# Antibody Fv design against the Spo0E-like sporulation regulatory protein of Metabacillus sediminilitoris

Target sequence: MILRGILKLSNKIDAHRQDIPTLVQNKGISHPDVITTTQKLSEEIEIMQHIIDSIQSIKNNHTRKSDNESLKQDLRNINKYR

Starting Fv, numbered sequentially along each chain: VH: DVQLQESGPSLVKPSQTLSLTCSVTGDSIKVSMWSWIRKFPGNRLEYMGFVTVDGMAAYNPSLKSRISITRDTSKNQYYLDLNSVTTEDTATYYCANGPFDYWGQGTLVTVSA VL: DIVLTQSPATLSVTPGNSVSLSCRASQSVGTSLHWYQQKSHESPRLLIKYASELESGIPSRFSGSGSGTDFTLSINSVETEDFGMYFCQQVLGWLATFGGGTKLEIK

Backbone model:
């Protein structure tokens, strides 16, 4: 479940990243499709970075129940990509 | 909303590298691509290139071997490096977002011996 | 290379009158053309996007028209705060080039 949500977010990041060069070349940097795609990618990267930071915080603090609850909250945030 | 501000040296010697920073405040999710534009004396505007939040960049062919545009998303900062400058690189430098609806105030950079 | 030619280079107008500024592209850009105002010591201000879309916060006396190679910025009933430089920019691809500008001055 949680791993599936992370994989879906990673796949969305990869898909948007692949689309951007072609969109920019064909439509220009000011085109709504380019703007929308880059904004979606920005949001996806921010969510993934927040999850990575939360995992790193747990490792640095020798994992506690309160640290696990922070990770669970971060993982709930990625569920919108399932 | 979003505010952009250019910063860096106002005077650079020929053959050096011109390095500028665009700092972004406000809603950073709305700003996902950044362009650099310069205005020469005589009011000619030149599009220099862009960088995306993912670090993808493209440059005006007239500048390709000399220009680098990069970013640090953790600082909401976007950078211009222009190598091997001459007096013909004297201009006011602007950063702008992808739709060009937000611009920095501009910074005048003079290249002089 | 897409070249944008703006005419006239300078346009003198009495406040209250209407004017039109021309931008011509060396090849078709469809409707991928923006218009900017730039006053002395200020950054460019986006007025019109995609030939005819008025940017939010821009007075309705500004309008744009055209497609392909011929574009017009119109200012109905020019006000004293409207004088300055006006630029067109093509955004067909990522390499967005600018026109040479038109200076609007008060007669």

All structures and binding effects here came from a prediction model, not from laboratory measurement.

## Trial 1: H:I29R/H:G98I

In CDR-H1, H:Ile29 grazed the target's Gln39, Ser42 and Glu46, while H:Gly98 in CDR-H3 brushed its Ile29, Ser30 and Ile35. (H: and L: mark heavy and light chain residues; unprefixed residues are the target's.) The model's output for H:I29R/H:G98I was improved binding, and the pair became the working design.

H:Ile98 packed against Ile29 and Ser30, and L:Gly93 gained a backbone-to-backbone hydrogen bond with Ile29, though some aromatic packing was lost. H:Arg29 made only glancing contact. Covering the hydrophobic Ile29 plausibly helped, but neither swap was tested alone.

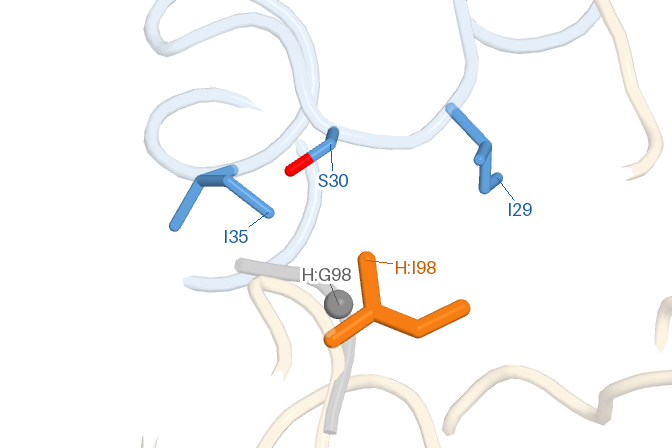
H:G98I beside target Ile29, Ser30 and Ile35, with the old side chain gray, the new one orange and target residues blue. The close-ups each come from a single predicted structure, whose polar contacts are dashed; the discussion ignores those that don't recur across predictions.

## Trial 2: H:M33L

H:Met33 in CDR-H1 lay against Ile29, Val34 and Thr38. With H:M33L, the binder's predicted grip stayed about as it was, and the swap was not kept.

Leucine retained Ile29 and Thr38 but lost Val34. A similarly sized hydrophobic side chain apparently did much the same job.

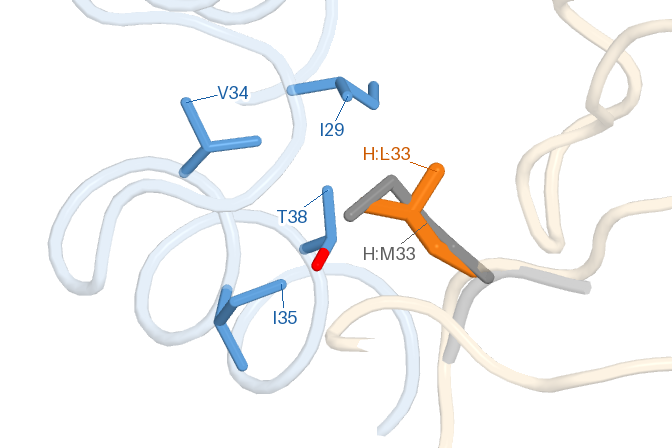
H:M33L with target Ile29, Val34, Ile35 and Thr38.

## Trial 3: H:R29T/L:Y50Q

H:Arg29 skimmed Gln39 and Glu46. L:Tyr50 in CDR-L2 hydrogen-bonded to the backbone of Ser30 and His31 and rested on Pro32. The H:R29T/L:Y50Q variant showed essentially unchanged predicted binding, so the working design stood.

Both replacements made only faint contact, while H:Phe100 regained Ser30. The tyrosine's hydrogen bonds may have been dispensable, or their loss offset.

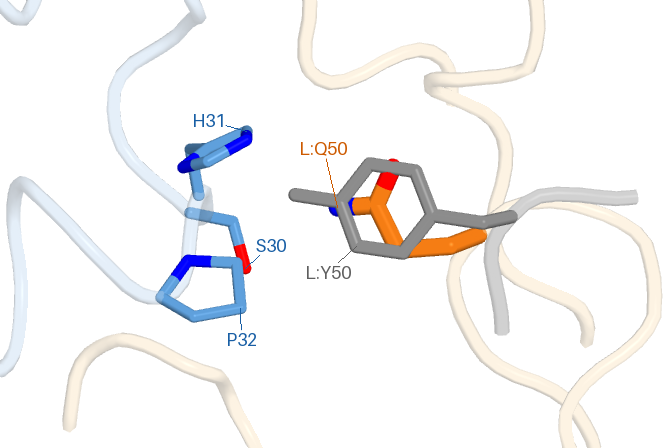
L:Y50Q with target Ser30, His31 and Pro32.

## Trial 4: L:V91T

L:Val91 in CDR-L3 sat against Ser30. When L:V91T was tried, binding rose, per the model, and the swap was carried forward.

Threonine kept that contact. L:Trp94 gained packing and a hydrogen bond with Gln25, and H:Tyr47 returned to Ile29, while H:Met33 and H:Phe50 left Ile29 and L:His34 lost its bond to Ser30. Threonine keeps valine's shape but adds a hydroxyl, which probably suited the polar Ser30 surroundings.

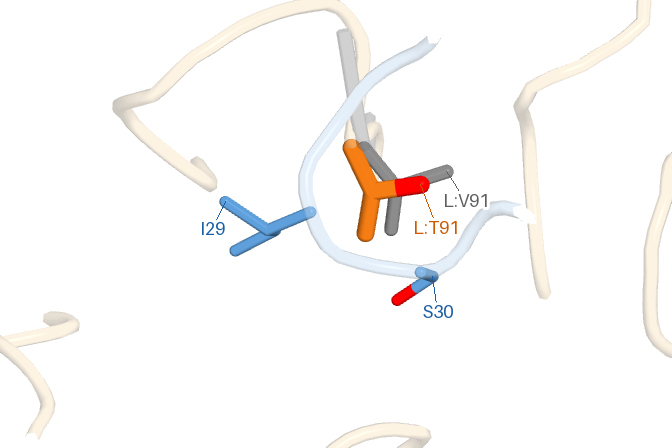
L:V91T with target Ile29 and Ser30.

## Trial 5: H:T52P/L:T91S

H:Thr52 in CDR-H2 had no consistent target contact, and L:Thr91 leaned on Ser30. For H:T52P/L:T91S, the model returned severely impaired binding, and the pair was dropped.

The complex could not be placed reliably, so contacts offered no explanation. Proline may have distorted CDR-H2, or threonine's methyl group may have been needed.

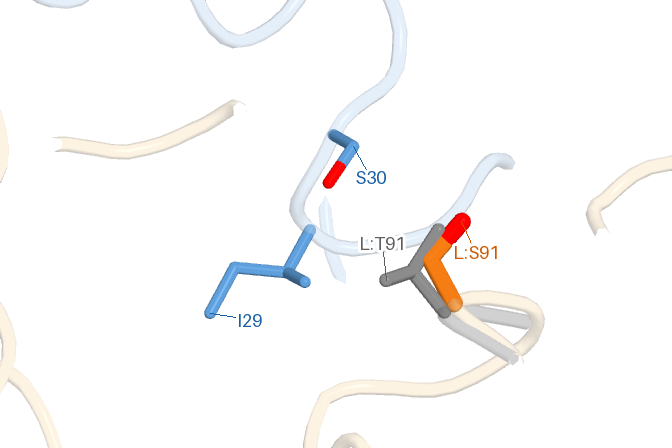
L:T91S with target Ile29 and Ser30.

## Trial 6: H:A57T

H:Ala57 in CDR-H2 did not engage the target. H:A57T left the modelled grip roughly as it was and was not adopted.

Threonine also stayed out of contact, which likely explained the indifference, although packing by H:Tyr47 on Ile29 and L:Trp94 on Gln25 lapsed.

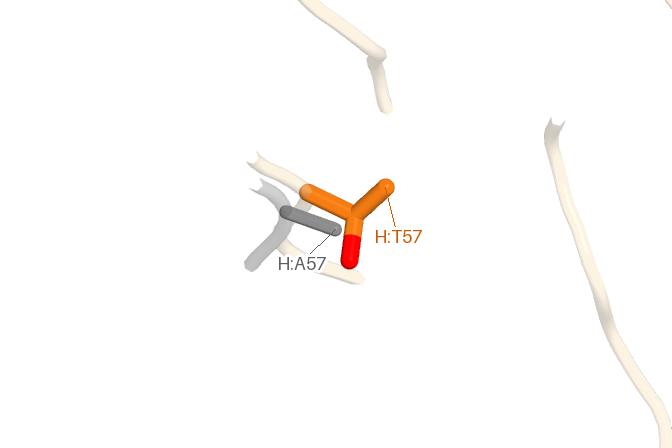
H:A57T, with no target residue near enough to draw.

## Trial 7: H:V53R/L:G93V

H:Val53 in CDR-H2 packed against Ser42, and L:Gly93 in CDR-L3 held the backbone bond to Ile29. The H:V53R/L:G93V variant showed far poorer predicted binding and was discarded.

H:Arg53 hydrogen-bonded to Ser42 and reached Ile45. However, L:Val93 lost the backbone bond, and neighbouring L:Trp94 lost its Pro21 packing and Gln25 hydrogen bond. A side chain at L:93 may have pushed the loop away, though the arginine could also have contributed.

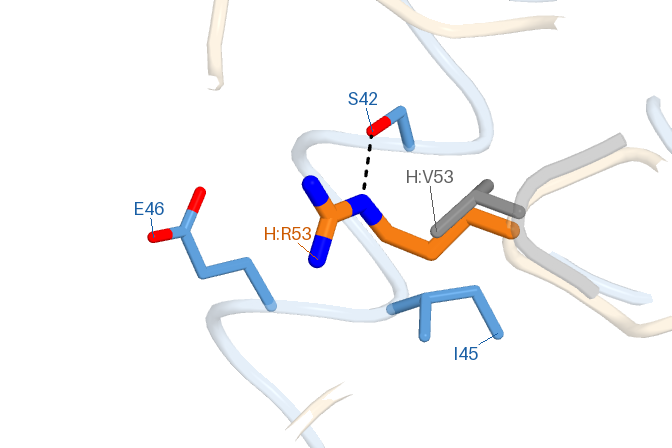
H:V53R with target Ser42, Ile45 and Glu46.

## Trial 8: L:T91W/L:G93F

L:Thr91 and L:Gly93 met the target's loop at Ser30 and Ile29, respectively. With L:T91W/L:G93F, binding dropped steeply, per the model, and the working design was retained.

No dependable binding arrangement emerged. Large aromatic rings probably could not fit where small residues had approached the loop so closely.

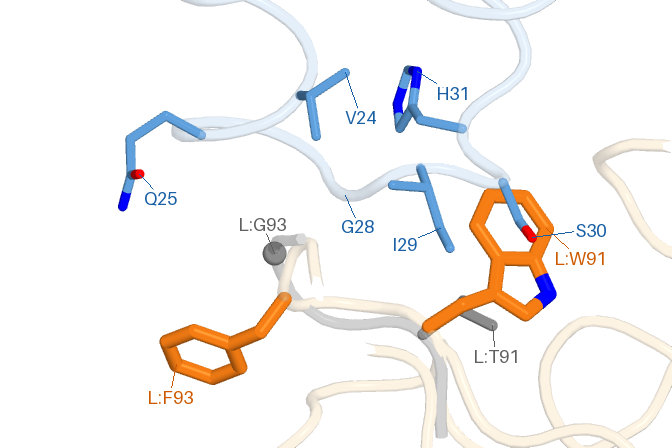
L:T91W/L:G93F laid onto the earlier design's pose, with target Val24, Gln25 and Gly28 through His31.

## Trial 9: L:Y50H/L:G93L

L:Tyr50 bonded to the Ser30 and His31 backbone and covered Pro32, while L:Gly93 bonded to Ile29. The model's output for L:Y50H/L:G93L was greatly impaired binding, and neither swap was kept.

Those contacts gave way to faint ones, and L:Trp94 let go of Pro21 and Gln25. Since trial 3 had tolerated losing the tyrosine, suspicion fell on L:93, where every replacement of glycine accompanied a large predicted loss.

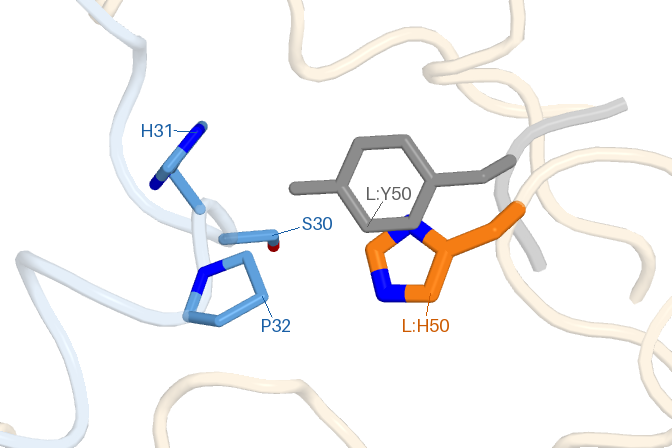
L:Y50H with target Ser30, His31 and Pro32.

## Trial 10: H:W34L/H:I98P

H:Trp34, in CDR-H1, made no stable contact, and H:Ile98 rested on Ile29. After H:W34L/H:I98P, the binder's computed grip was about the same, and the pair was set aside.

H:Leu34 remained off the interface, and H:Pro98 still covered Ile29 while nearby packing reshuffled. Either nonpolar side chain seemed adequate at H:98.

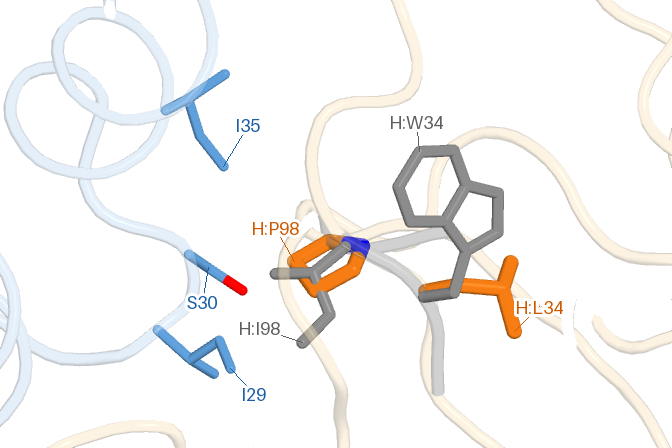
H:W34L/H:I98P with target Ile29, Ser30 and Ile35.

## Trial 11: H:S32R/L:L92M

H:Ser32 in CDR-H1 hydrogen-bonded to Thr38 and lay against Thr38 and Gln39. L:Leu92 in CDR-L3 only brushed Gly28. The H:S32R/L:L92M variant showed poorer predicted binding and was not taken forward.

H:Arg32 exchanged the Thr38 bond for one to Ser42 and formed a salt bridge with Glu46, while L:Met92 remained peripheral. The added contacts did not explain the loss; bulk close to the target helix may have cost more than they returned.

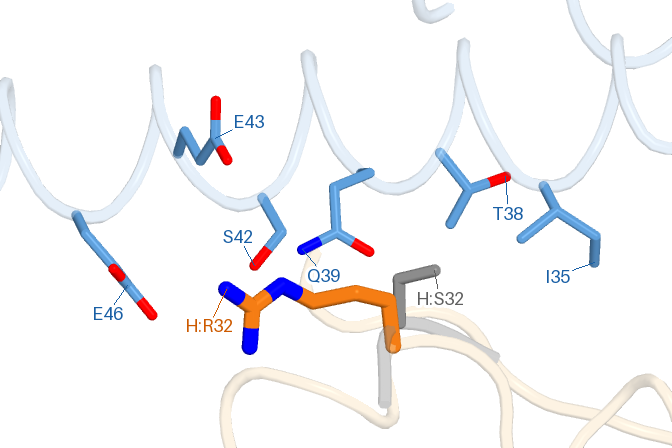
H:S32R with target Ile35, Thr38, Gln39, Ser42, Glu43 and Glu46.

## Trial 12: H:M33S

H:Met33 now packed against Val34 and Thr38. When H:M33S was tried, modelled binding fell sharply, so methionine stayed.

Serine scarcely reached Thr38. Given that leucine had been tolerated, this single swap suggested that the position needed hydrophobic bulk against the helix.

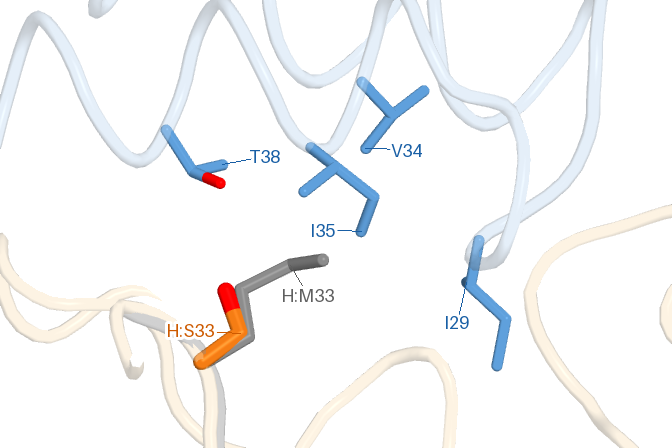
H:M33S with target Ile29, Val34, Ile35 and Thr38.

## Trial 13: H:S32G/L:L95N

H:Ser32 still bonded to Thr38 and contacted Gln39, while L:Leu95 in CDR-L3 had no lasting contact. For H:S32G/L:L95N, the model returned improved binding, and this became the working design.

Both new residues touched the target only lightly, but H:Arg29 gained packing and a salt bridge with Glu46, and L:Tyr50 settled onto Ser30. Glycine may have let CDR-H1 seat better, though its effect was not separated from the asparagine's.

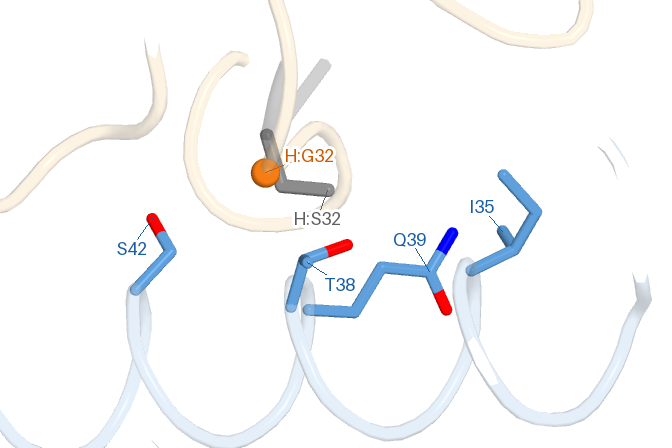
H:S32G with target Ile35, Thr38, Gln39 and Ser42.

## Trial 14: H:G32D/L:Y50T

H:Gly32 skimmed Thr38, Gln39 and Ser42, and L:Tyr50 engaged Ser30 through Pro32. H:G32D/L:Y50T loosened the predicted grip and was dropped.

H:Asp32 packed against the helix and bonded to Ser42, but H:Arg29 lost its salt bridge and H:Lys30 its backbone hydrogen bond to Gln39. L:Thr50 fell out of contact. Either a displaced CDR-H1 or the missing tyrosine could have been responsible.

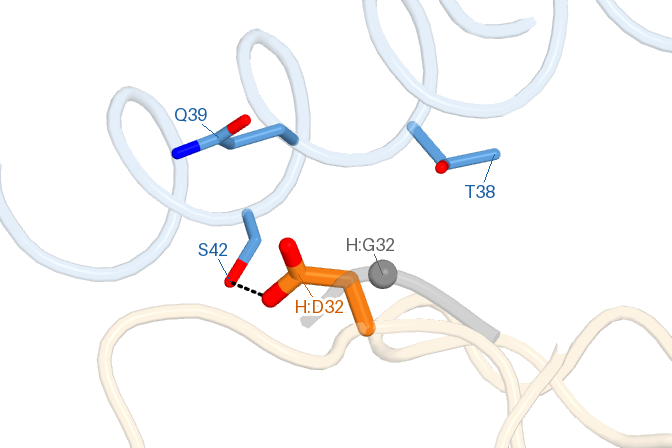
H:G32D with target Thr38, Gln39 and Ser42.

## Trial 15: H:P99H

H:Pro99 in CDR-H3 lay against Ile35. The H:P99H variant showed much poorer predicted binding and was discarded.

The model found no trustworthy placement. Proline probably supplied both a compact nonpolar surface and a loop shape that the larger, more polar histidine could not.

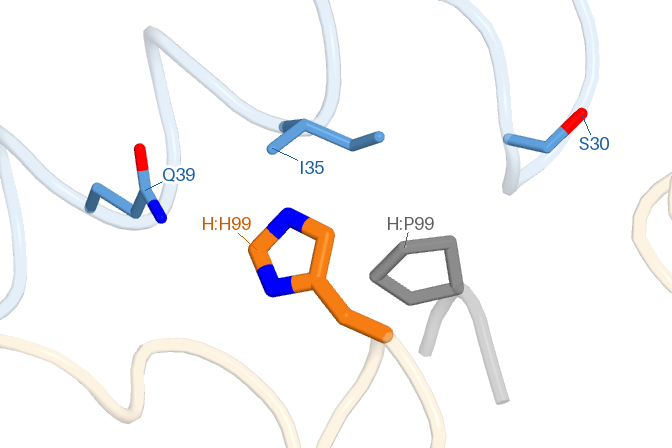
H:P99H with target Ser30, Ile35 and Gln39.

## Trial 16: H:G32P/L:T91V

H:Gly32 lay lightly along the helix, and L:Thr91 contacted Ile29 and Ser30. With H:G32P/L:T91V, binding declined, per the model, and the working design stood.

H:Pro32 packed against Thr38 and Gln39, while L:Val91 kept only Ser30. Undoing trial 4's swap plausibly cost something, and proline may have constrained CDR-H1.

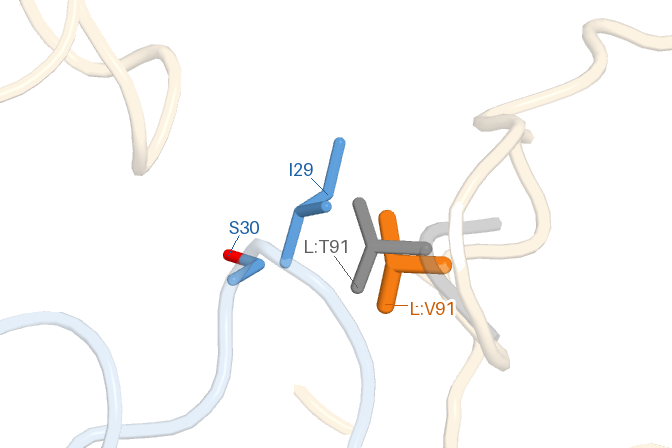
L:T91V with target Ile29 and Ser30.

## What the predictions favor

The best design came from trial 13 and carried H:I29R/H:S32G/H:G98I/L:V91T/L:L95N. Its predicted binding was far better than the starting design's, with moderate confidence in the interface.

Final sequences: VH: DVQLQESGPSLVKPSQTLSLTCSVTGDSRKVGMWSWIRKFPGNRLEYMGFVTVDGMAAYNPSLKSRISITRDTSKNQYYLDLNSVTTEDTATYYCANIPFDYWGQGTLVTVSA VL: DIVLTQSPATLSVTPGNSVSLSCRASQSVGTSLHWYQQKSHESPRLLIKYASELESGIPSRFSGSGSGTDFTLSINSVETEDFGMYFCQQTLGWNATFGGGTKLEIK

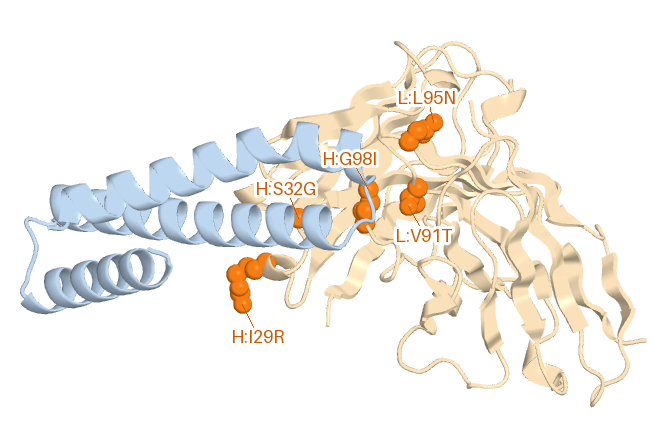
The whole final complex, with the target pale blue, the binder pale orange and side chains that differ from the start as orange spheres.

At the target's Ile29–Ser30 loop, the predictions favored nonpolar cover from H:Ile98 (or proline), alongside H:Tyr47, H:Phe50 and H:Phe100. They also favored threonine at L:91 and glycine at L:93, with L:Trp94 against Pro21, Val24 and Gln25.

Along the following helix, they favored methionine or leucine at H:33 against Thr38, proline at H:99 against Ile35, and probably glycine at H:32. Salt bridges from H:Arg29 to Glu46 and H:Asp54 to Arg17 flanked the site, though neither was tested in isolation.

The clearest things to avoid were a small polar residue at H:33 and histidine at H:99. Bulk at L:93 and arginine, aspartate or proline at H:32 were also disfavored, on evidence from paired swaps only. Added contacts at H:32 or H:53 never came with better predicted binding.